The starting design is a 72-residue helical minibinder set against bacterial dihydrofolate reductase. Every structure and binding outcome described here is a prediction from a computed complex, with nothing measured.

Starting binder: QKKLDLDLSDAKNFDEADKKLIKLFNKAGITYMSYISFEENPDSIKDEKLKKEVQKAIKKIEAFKAKKKRNQ

Target: MIVTFVVAAAANNAIGKDNQLLWHLPTDLKHFKTITSGHTIIMGRKTFDSMGKPLPNRRNIIITRNQDLKIDGATVTQSLDQALELCNDEAEVFVIGGAEIYKAALDRTDKIYLTRVHKSFEGDAYFPDLDPEKWTEVAREDHAADEKNSLDFSFITLESK

Predicted complex (target, then binder):
């Protein structure tokens, strides 16, 4: 089983601020859907609360310390270890945030699908700095701003060495 | 009172239109993850009025961008 992050991060690694939308990149919304559909997604409670509802066509696993929480259409777990144990028979699983979950899972992560938004934003949640001795960029697709997407961004695939 | 009336009449380019959409959605509590959820399932917004207003705003910015491209 490989553990893969899916994340969109600003040039300064900001991934969120006060539950606000920082950018409008429709192409990245489609990219996220393409990568994760048909697979398991693992997320923290704050990320799920932002979604409001489990994403369709995916196994949704939420990590929270609240033992009494039940969510229709999702699996609730109390730790990253418990979440990953439920995925033992799967080839690849996706961690989709938030910042606390990325930090907790980074040492177990084999691959990162990173959307780099080429602008800095003020944030209160950040993607962790990646050790360049541990992570290798294996693919990159650069996108200039266009009619759909008003910012430059890149789809970057990183693999652990 | 209209909560999500996206006004693009004075937007000069795609970036100004996006900034107006971002401001409107943030006023309505729409985040990046809720937008992802909505794009895949509009019923992720349970308030029917809000759902319709979000759909209308998205259609309006798409129409603006298509018209602006044709006039460029």
């Amino acid at each position: 089983m490989i553990v893969t992050f899916v994340v969109a991060a600003a040039a300064n690694n900001a991934i969120g601020k006060d539950n606000q939308l920082l950018w409008h990149l429709p192409t990245d919304l489609k990219h996220f859907k393409t990568i994760t559909s048909g697979h398991t997604i693992i997320m923290g409670r704050k990320t799920f609360d932002s979604m409001g509802k489990p994403l369709p066509n995916r196994r949704n696993i939420i990590i929270t310390r609240n033992q009494d929480l039940k969510i229709d259409g999702a699996t609730v777990t109390q730790s990253l270890d418990q979440a990953l144990e439920l995925c033992n028979d799967e080839a690849e699983v996706f961690v989709i945030g938030g910042a606390e979950i990325y930090k907790a899972a980074l040492d177990r992560t084999d691959k990162i699908y990173l959307t780099r938004v080429h602008k800095s934003f003020e944030g209160d949640a950040y993607f962790p700095d990646l050790d360049p001795e541990k992570w290798t960029e294996v693919a990159r697709e650069d996108h200039a701003a266009d009619e759909k997407n008003s910012l430059d961004f890149s789809f970057i695939t990183l693999e652990s060495k | 009172q209209k909560k999500l009336d996206l006004d693009l009449s004075d937007a000069k380019n795609f970036d100004e239109a996006d900034k107006k959409l971002i401001k409107l959605f943030n006023k309505a509590g729409i985040t990046y993850m809720s937008y992802i959820s909505f794009e895949e399932n509009p019923d992720s917004i349970k308030d029917e009025k809000l759902k319709k207003e979000v759909q209308k705003a998205i259609k309006k910015i798409e129409a603006f961008k298509a018209k602006k491209k044709r006039n460029q």

The binder's first helix lies along a target loop, where I22, F25 and N26 gather around target L21, and D18 hydrogen-bonds to target H24 and S150. On the second helix, Y32 and Y35 hydrogen-bond to target D28 and H24 respectively, M33 and I36 meet a largely nonpolar surface, and E40 forms a salt bridge with target R58. K65 and K69 of the third helix reach target E147. Each step alters the parent, meaning the best design so far.

The model says the first step, Y35W, E39Y and E40D, weakens the interface. W35 and D40 retain their predecessors' partners, and Y39 adds packing against target L29 and K30. However, binder Y32 loses contact with target W23 and L29, and D18 loses its hydrogen bond to target H24. The larger rings may unsettle their neighbours. The starting design remains the parent.

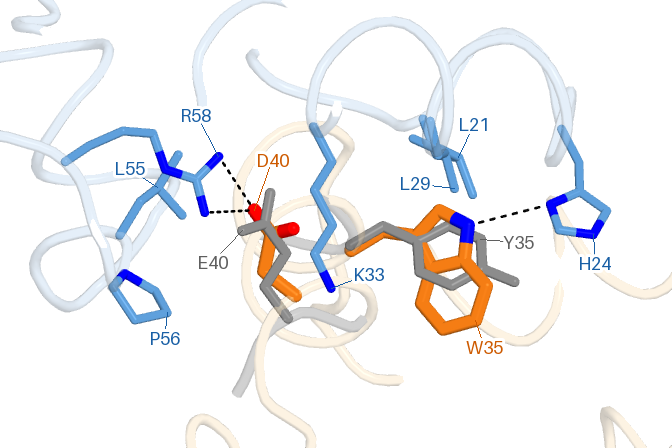
E40D and Y35W near target H24, L29 and R58, with old side chains gray, new ones orange and target residues blue. Here and below, any dashes link polar atoms that lie close in one sampled model; only those that persist from model to model count as bonds in the text.

Predicted affinity for the S34G, S37A and S44T variant goes up. A37 gives up serine's hydrogen bond to the backbone of target M51 but still rests against that residue. G34 only grazes target S50 and M51, and T44 stays on target K53. Nearby, binder T31 gains a hydrogen bond to target S50, and M33 reaches target F32. Smaller side chains may let the helix settle more closely. All three substitutions are carried forward.

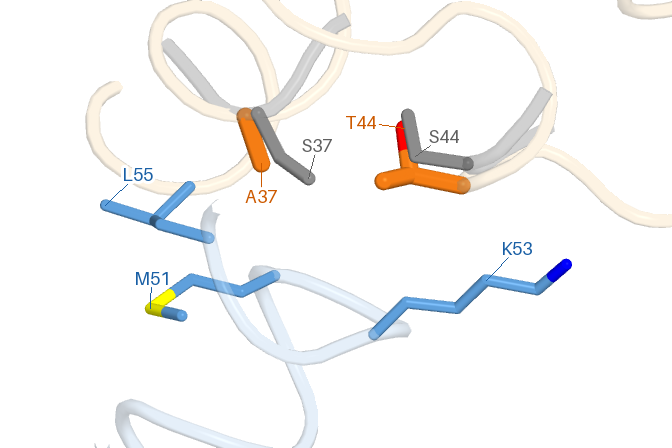
S37A and S44T beside target M51, K53 and L55.

In this binder, E40Q, N41G and E62D are predicted to reduce binding sharply. Q40 replaces the salt bridge to target R58 with a neutral hydrogen bond and leaves target P56. G41 loses a faint contact with target K53, while position 62 has no lasting partner either way. Glycine could loosen the loop, and aspartate suits helices less than glutamate, but their effects cannot be separated. The parent stands.

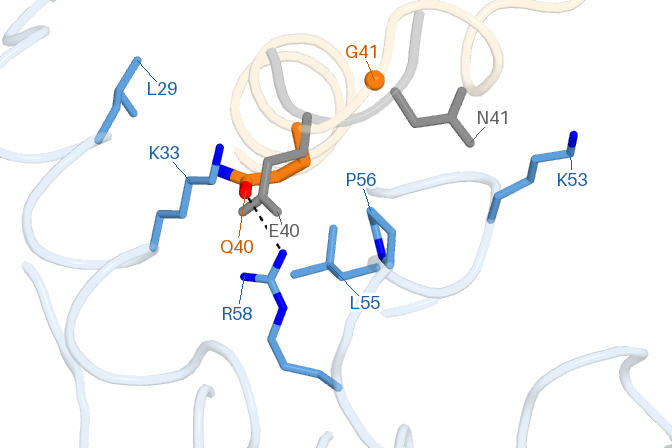
E40Q and N41G with target K33, K53, P56 and R58.

According to the model, Y32L and Y35F weaken the interface. L32 keeps only target L21, losing W23, D28 and L29. F35 lacks the hydroxyl that bonded to target H24 and also slips away from target L21. Either substitution could account for the decline, and neither is kept.

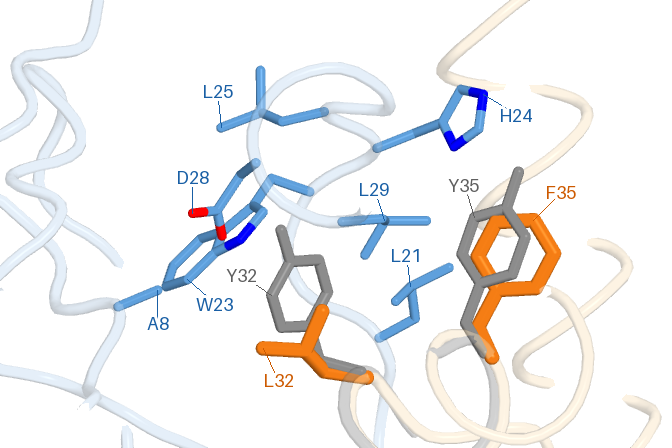
Y32L and Y35F among target L21, W23, H24, D28 and L29.

Predicted affinity falls steeply with F14L, I30T and Y32R. L14 spreads along target residues E147 to S150, T30 makes a backbone hydrogen bond with target L21, and R32 forms a salt bridge with target D28. Yet arginine brings a charge to where a ring lay against target L21, W23 and L29, and stripping away its water may cost more than the bridge repays. The set is dropped.

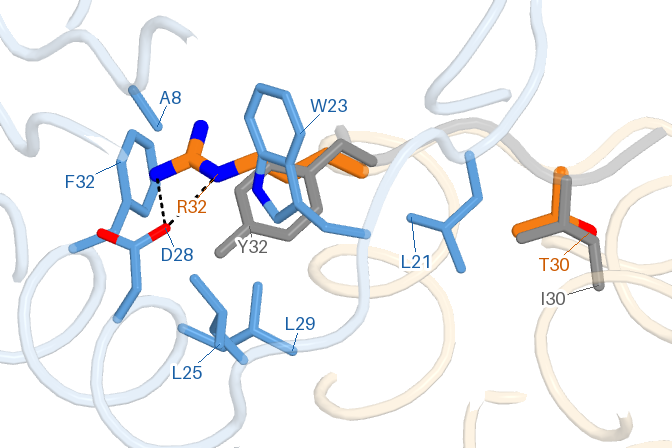
Y32R and I30T near target A8, L21 and D28.

N26Q, I30W and K69Y are expected to reduce binding greatly. In the parent, N26 bonds to the backbone of target L21, I30 skims the same loop, and K69 pairs with target E147. Tyrosine cannot supply that charge, and tryptophan may crowd the loop. The variant cannot be placed reliably, so these remain guesses, and the parent is unchanged.

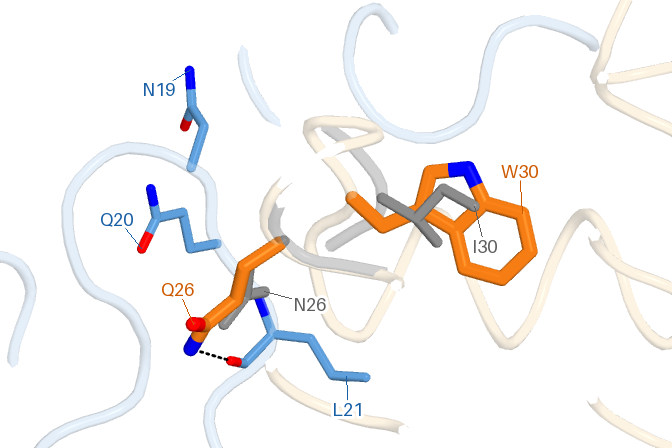
N26Q and I30W beside target N19, Q20 and L21.

The model says T31L and I36F weaken the interface severely. Leucine lacks the hydroxyl that T31 offers to target S50, and phenylalanine needs more room than I36 takes against target L29 and F32. The modelled arrangement is too uncertain to reveal the new contacts, and both substitutions are discarded.

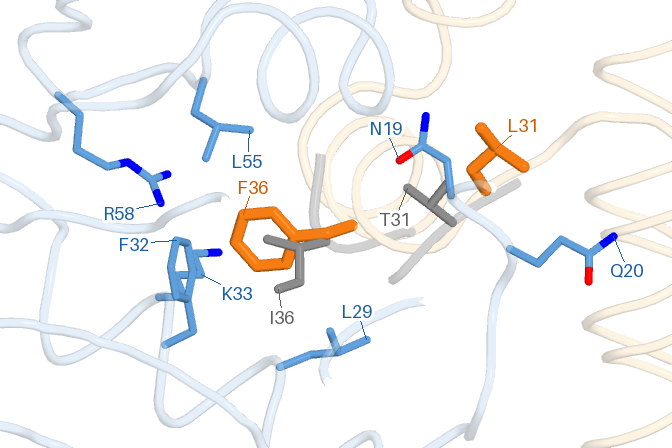
T31L and I36F with target N19, L29 and F32.

Predicted affinity for Y32W, Y35L and D43Y goes far down. W32 touches target L29 and F32 but leaves D28, L35 loses target H24 and L29, and position 43 no longer bonds through its backbone to target K53. Binder D18 also parts from target H24, suggesting that the fit around this histidine has opened up. Nothing is carried forward.

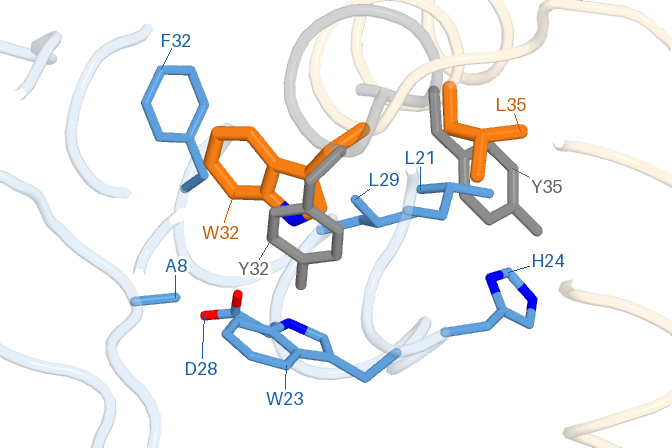
Y32W and Y35L among target L21, H24, D28, L29 and F32.

In this binder, I36F, E40Q and I61L reduce modelled binding. F36 adds target K33 and L55 to its partners, Q40 holds target R58 by a hydrogen bond, and L61 brushes target H24. Meanwhile, binder Y32 and Y35 lose packing on target D28 and L21 respectively. The ring at 36 may win its contacts at their expense. The parent is retained.

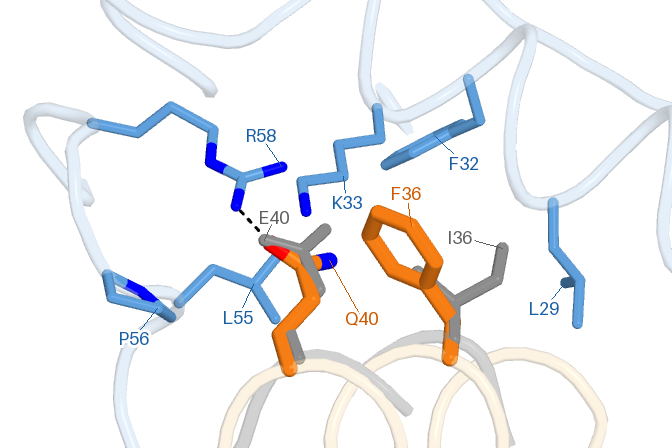
E40Q and I36F near target F32, K33, L55 and R58.

The model finds a much weaker interface with D18Y and Y35H. Both original residues hydrogen-bond to target H24, and D18 also links to target S150. A bulky ring at 18 and a shorter one at 35 plausibly disrupt this polar junction, though no dependable placement emerges to confirm it. The pair is set aside.

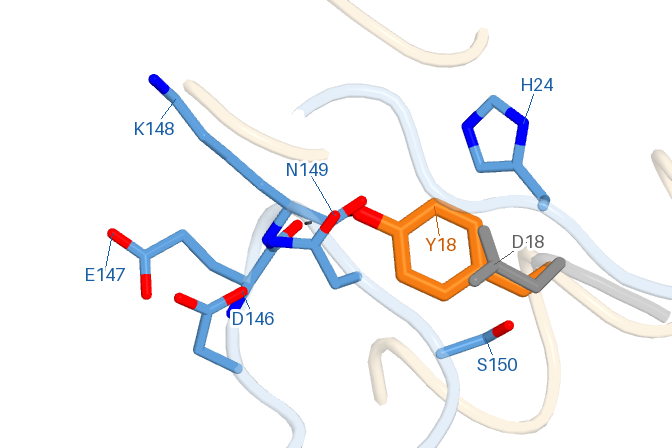
D18Y beside target H24 and the loop from D146 to S150.

Predicted affinity drops heavily with M33D and G34L. D33 touches target S50 and M51 but loses methionine's contacts with target F32 and T47. Although L34 gains a backbone hydrogen bond to target S50, binder T31 loses its hold there. A short, charged side chain probably suits this nonpolar patch poorly, and leucine may crowd the position next door. The parent stays.

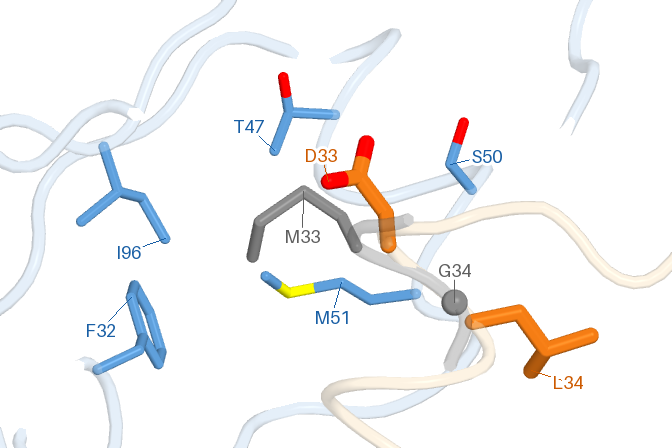
M33D and G34L with target F32, T47, S50 and M51.

N13T, D15E and I61L together boost predicted binding. D15 merely grazes target S150, whereas E15, one carbon longer, forms a salt bridge with target K119. That lysine also lies near binder K19, so the acid may ease repulsion between them. Position 13 has no lasting contact and L61 only brushes target H24, making E15 the likeliest contributor, though it is not tested alone. All three enter the parent.

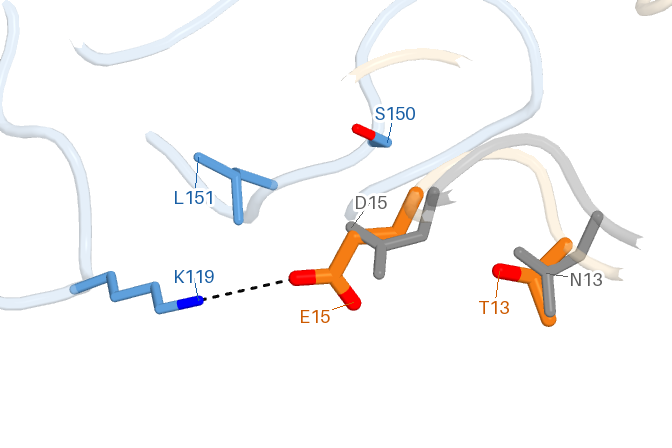
D15E and N13T with target K119, S150 and L151.

The model says F14I, E15N and E40W weaken the interface greatly. I14 adds target S150, and W40 spreads over target K33, S37, L55, P56 and R58. However, N15 loses the bridge to target K119, and position 40 no longer makes a polar bond to target R58. Broader packing seems a poor exchange on these charged surfaces, and the set is dropped.

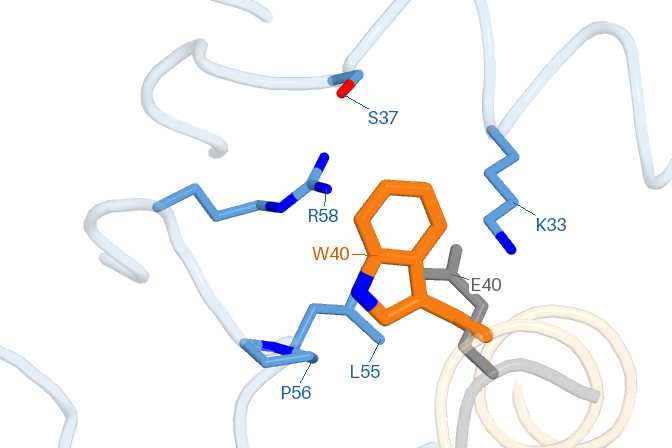
E40W among target K33, S37, L55, P56 and R58.

Predicted affinity for the F14K and E40Q variant goes down. K14 still touches target E147 but forms no salt bridge, and Q40 again hydrogen-bonds to target R58. Binder K65 loses its contacts with target E147, and D18 its packing on target S150, hinting that another lysine disturbs the fit along this loop. Neither substitution is kept.

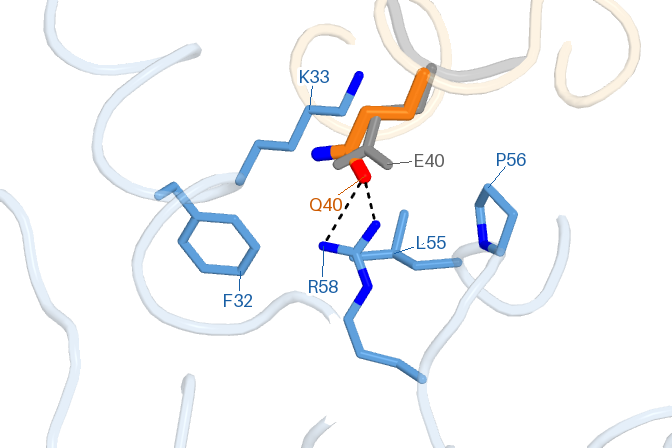
E40Q beside target K33, P56 and R58.

In this binder, D18S, N41Q and K65H are predicted to reduce binding sharply. S18 appears too short to span target H24 and S150 and loses both hydrogen bonds. H65 keeps a bond to the backbone of target E147 but not K148, while Q41 makes only glancing contacts. The bridge from binder E15 to target K119 also disappears. The parent stands.

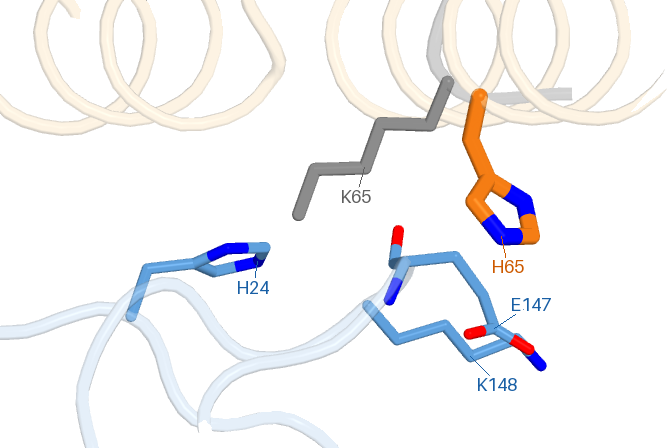
K65H near target H24, E147 and K148.

The modelled interface is far weaker with E15T, N26E and A37Q. Threonine removes the charge facing target K119, glutamate cannot donate N26's hydrogen bond to the backbone of target L21, and glutamine adds bulk against target M51. Any of these could matter, but the binder's position is too uncertain to tell. None is carried forward.

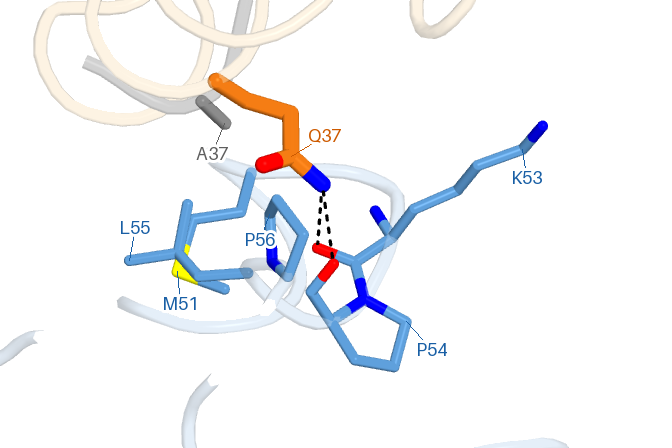
A37Q with target M51, K53 and L55.

Predicted affinity for the Y32A and E40Q variant goes up. A32 surrenders all of tyrosine's contacts, including the hydrogen bond to target D28, and makes a backbone hydrogen bond with target N19. Binder N26 regains packing on target L21, T31 bonds to the backbone of target S50, and Q40 hydrogen-bonds to target R58. Removing the ring may let the backbone seat better. E40Q's presence in three unsuccessful steps points toward alanine as the source of the gain, without proving it. Both substitutions are kept.

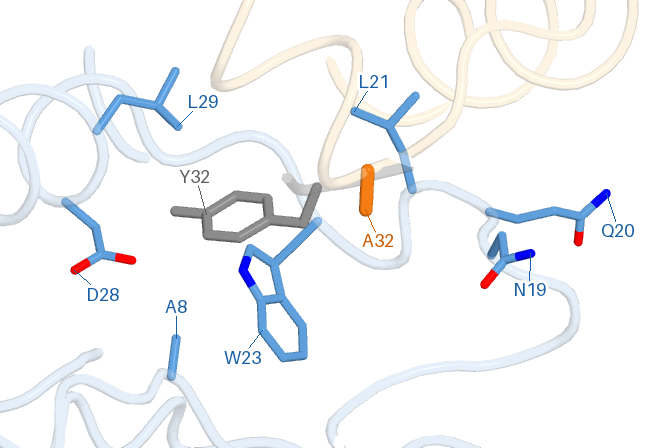
Y32A among target N19, L21, W23, D28 and L29.

The best design overall carries N13T, D15E, Y32A, S34G, S37A, E40Q, S44T and I61L. It is predicted to bind far better than the start, and its interface is modelled with confidence.

Final binder: QKKLDLDLSDAKTFEEADKKLIKLFNKAGITAMGYIAFEQNPDTIKDEKLKKEVQKAIKKLEAFKAKKKRNQ

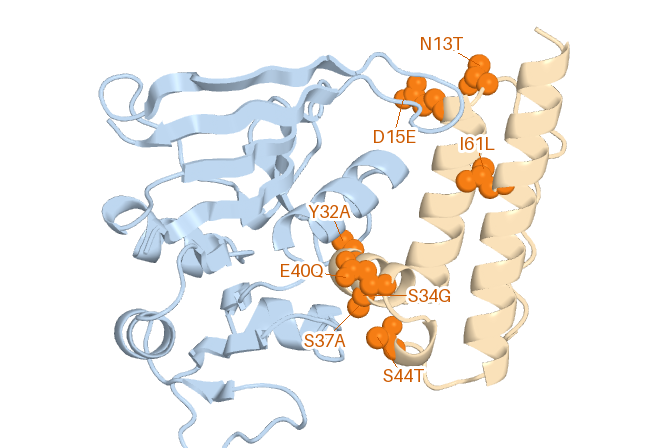
The whole final complex, with the target pale blue, the binder pale orange and side chains that differ from the start as orange spheres.

The predictions favor a binder with a nonpolar centre: I22 and F25 on target L21, M33 on target T47 and M51, Y35 across target L21, H24 and L29, and I36 on target L29 and F32. Between these contacts they favor small residues, alanine at 32 and 37 and glycine at 34, which appear to let the binder's backbone approach target N19 and S50.

Around that centre, they favor polar side chains of suitable reach: E15 for target K119, D18 for target H24 and S150, N26 for the backbone of target L21, T31 for target S50, and K65 and K69 for target E147. Position 40 can meet target R58 with either glutamate or glutamine. The predictions argue against bulk at 32, 34 and 37, charge at 32 or 33, aromatic rings at 18, 36 or 40, and replacing F14 or Y35. Because every step combines substitutions, each of these preferences is an inference.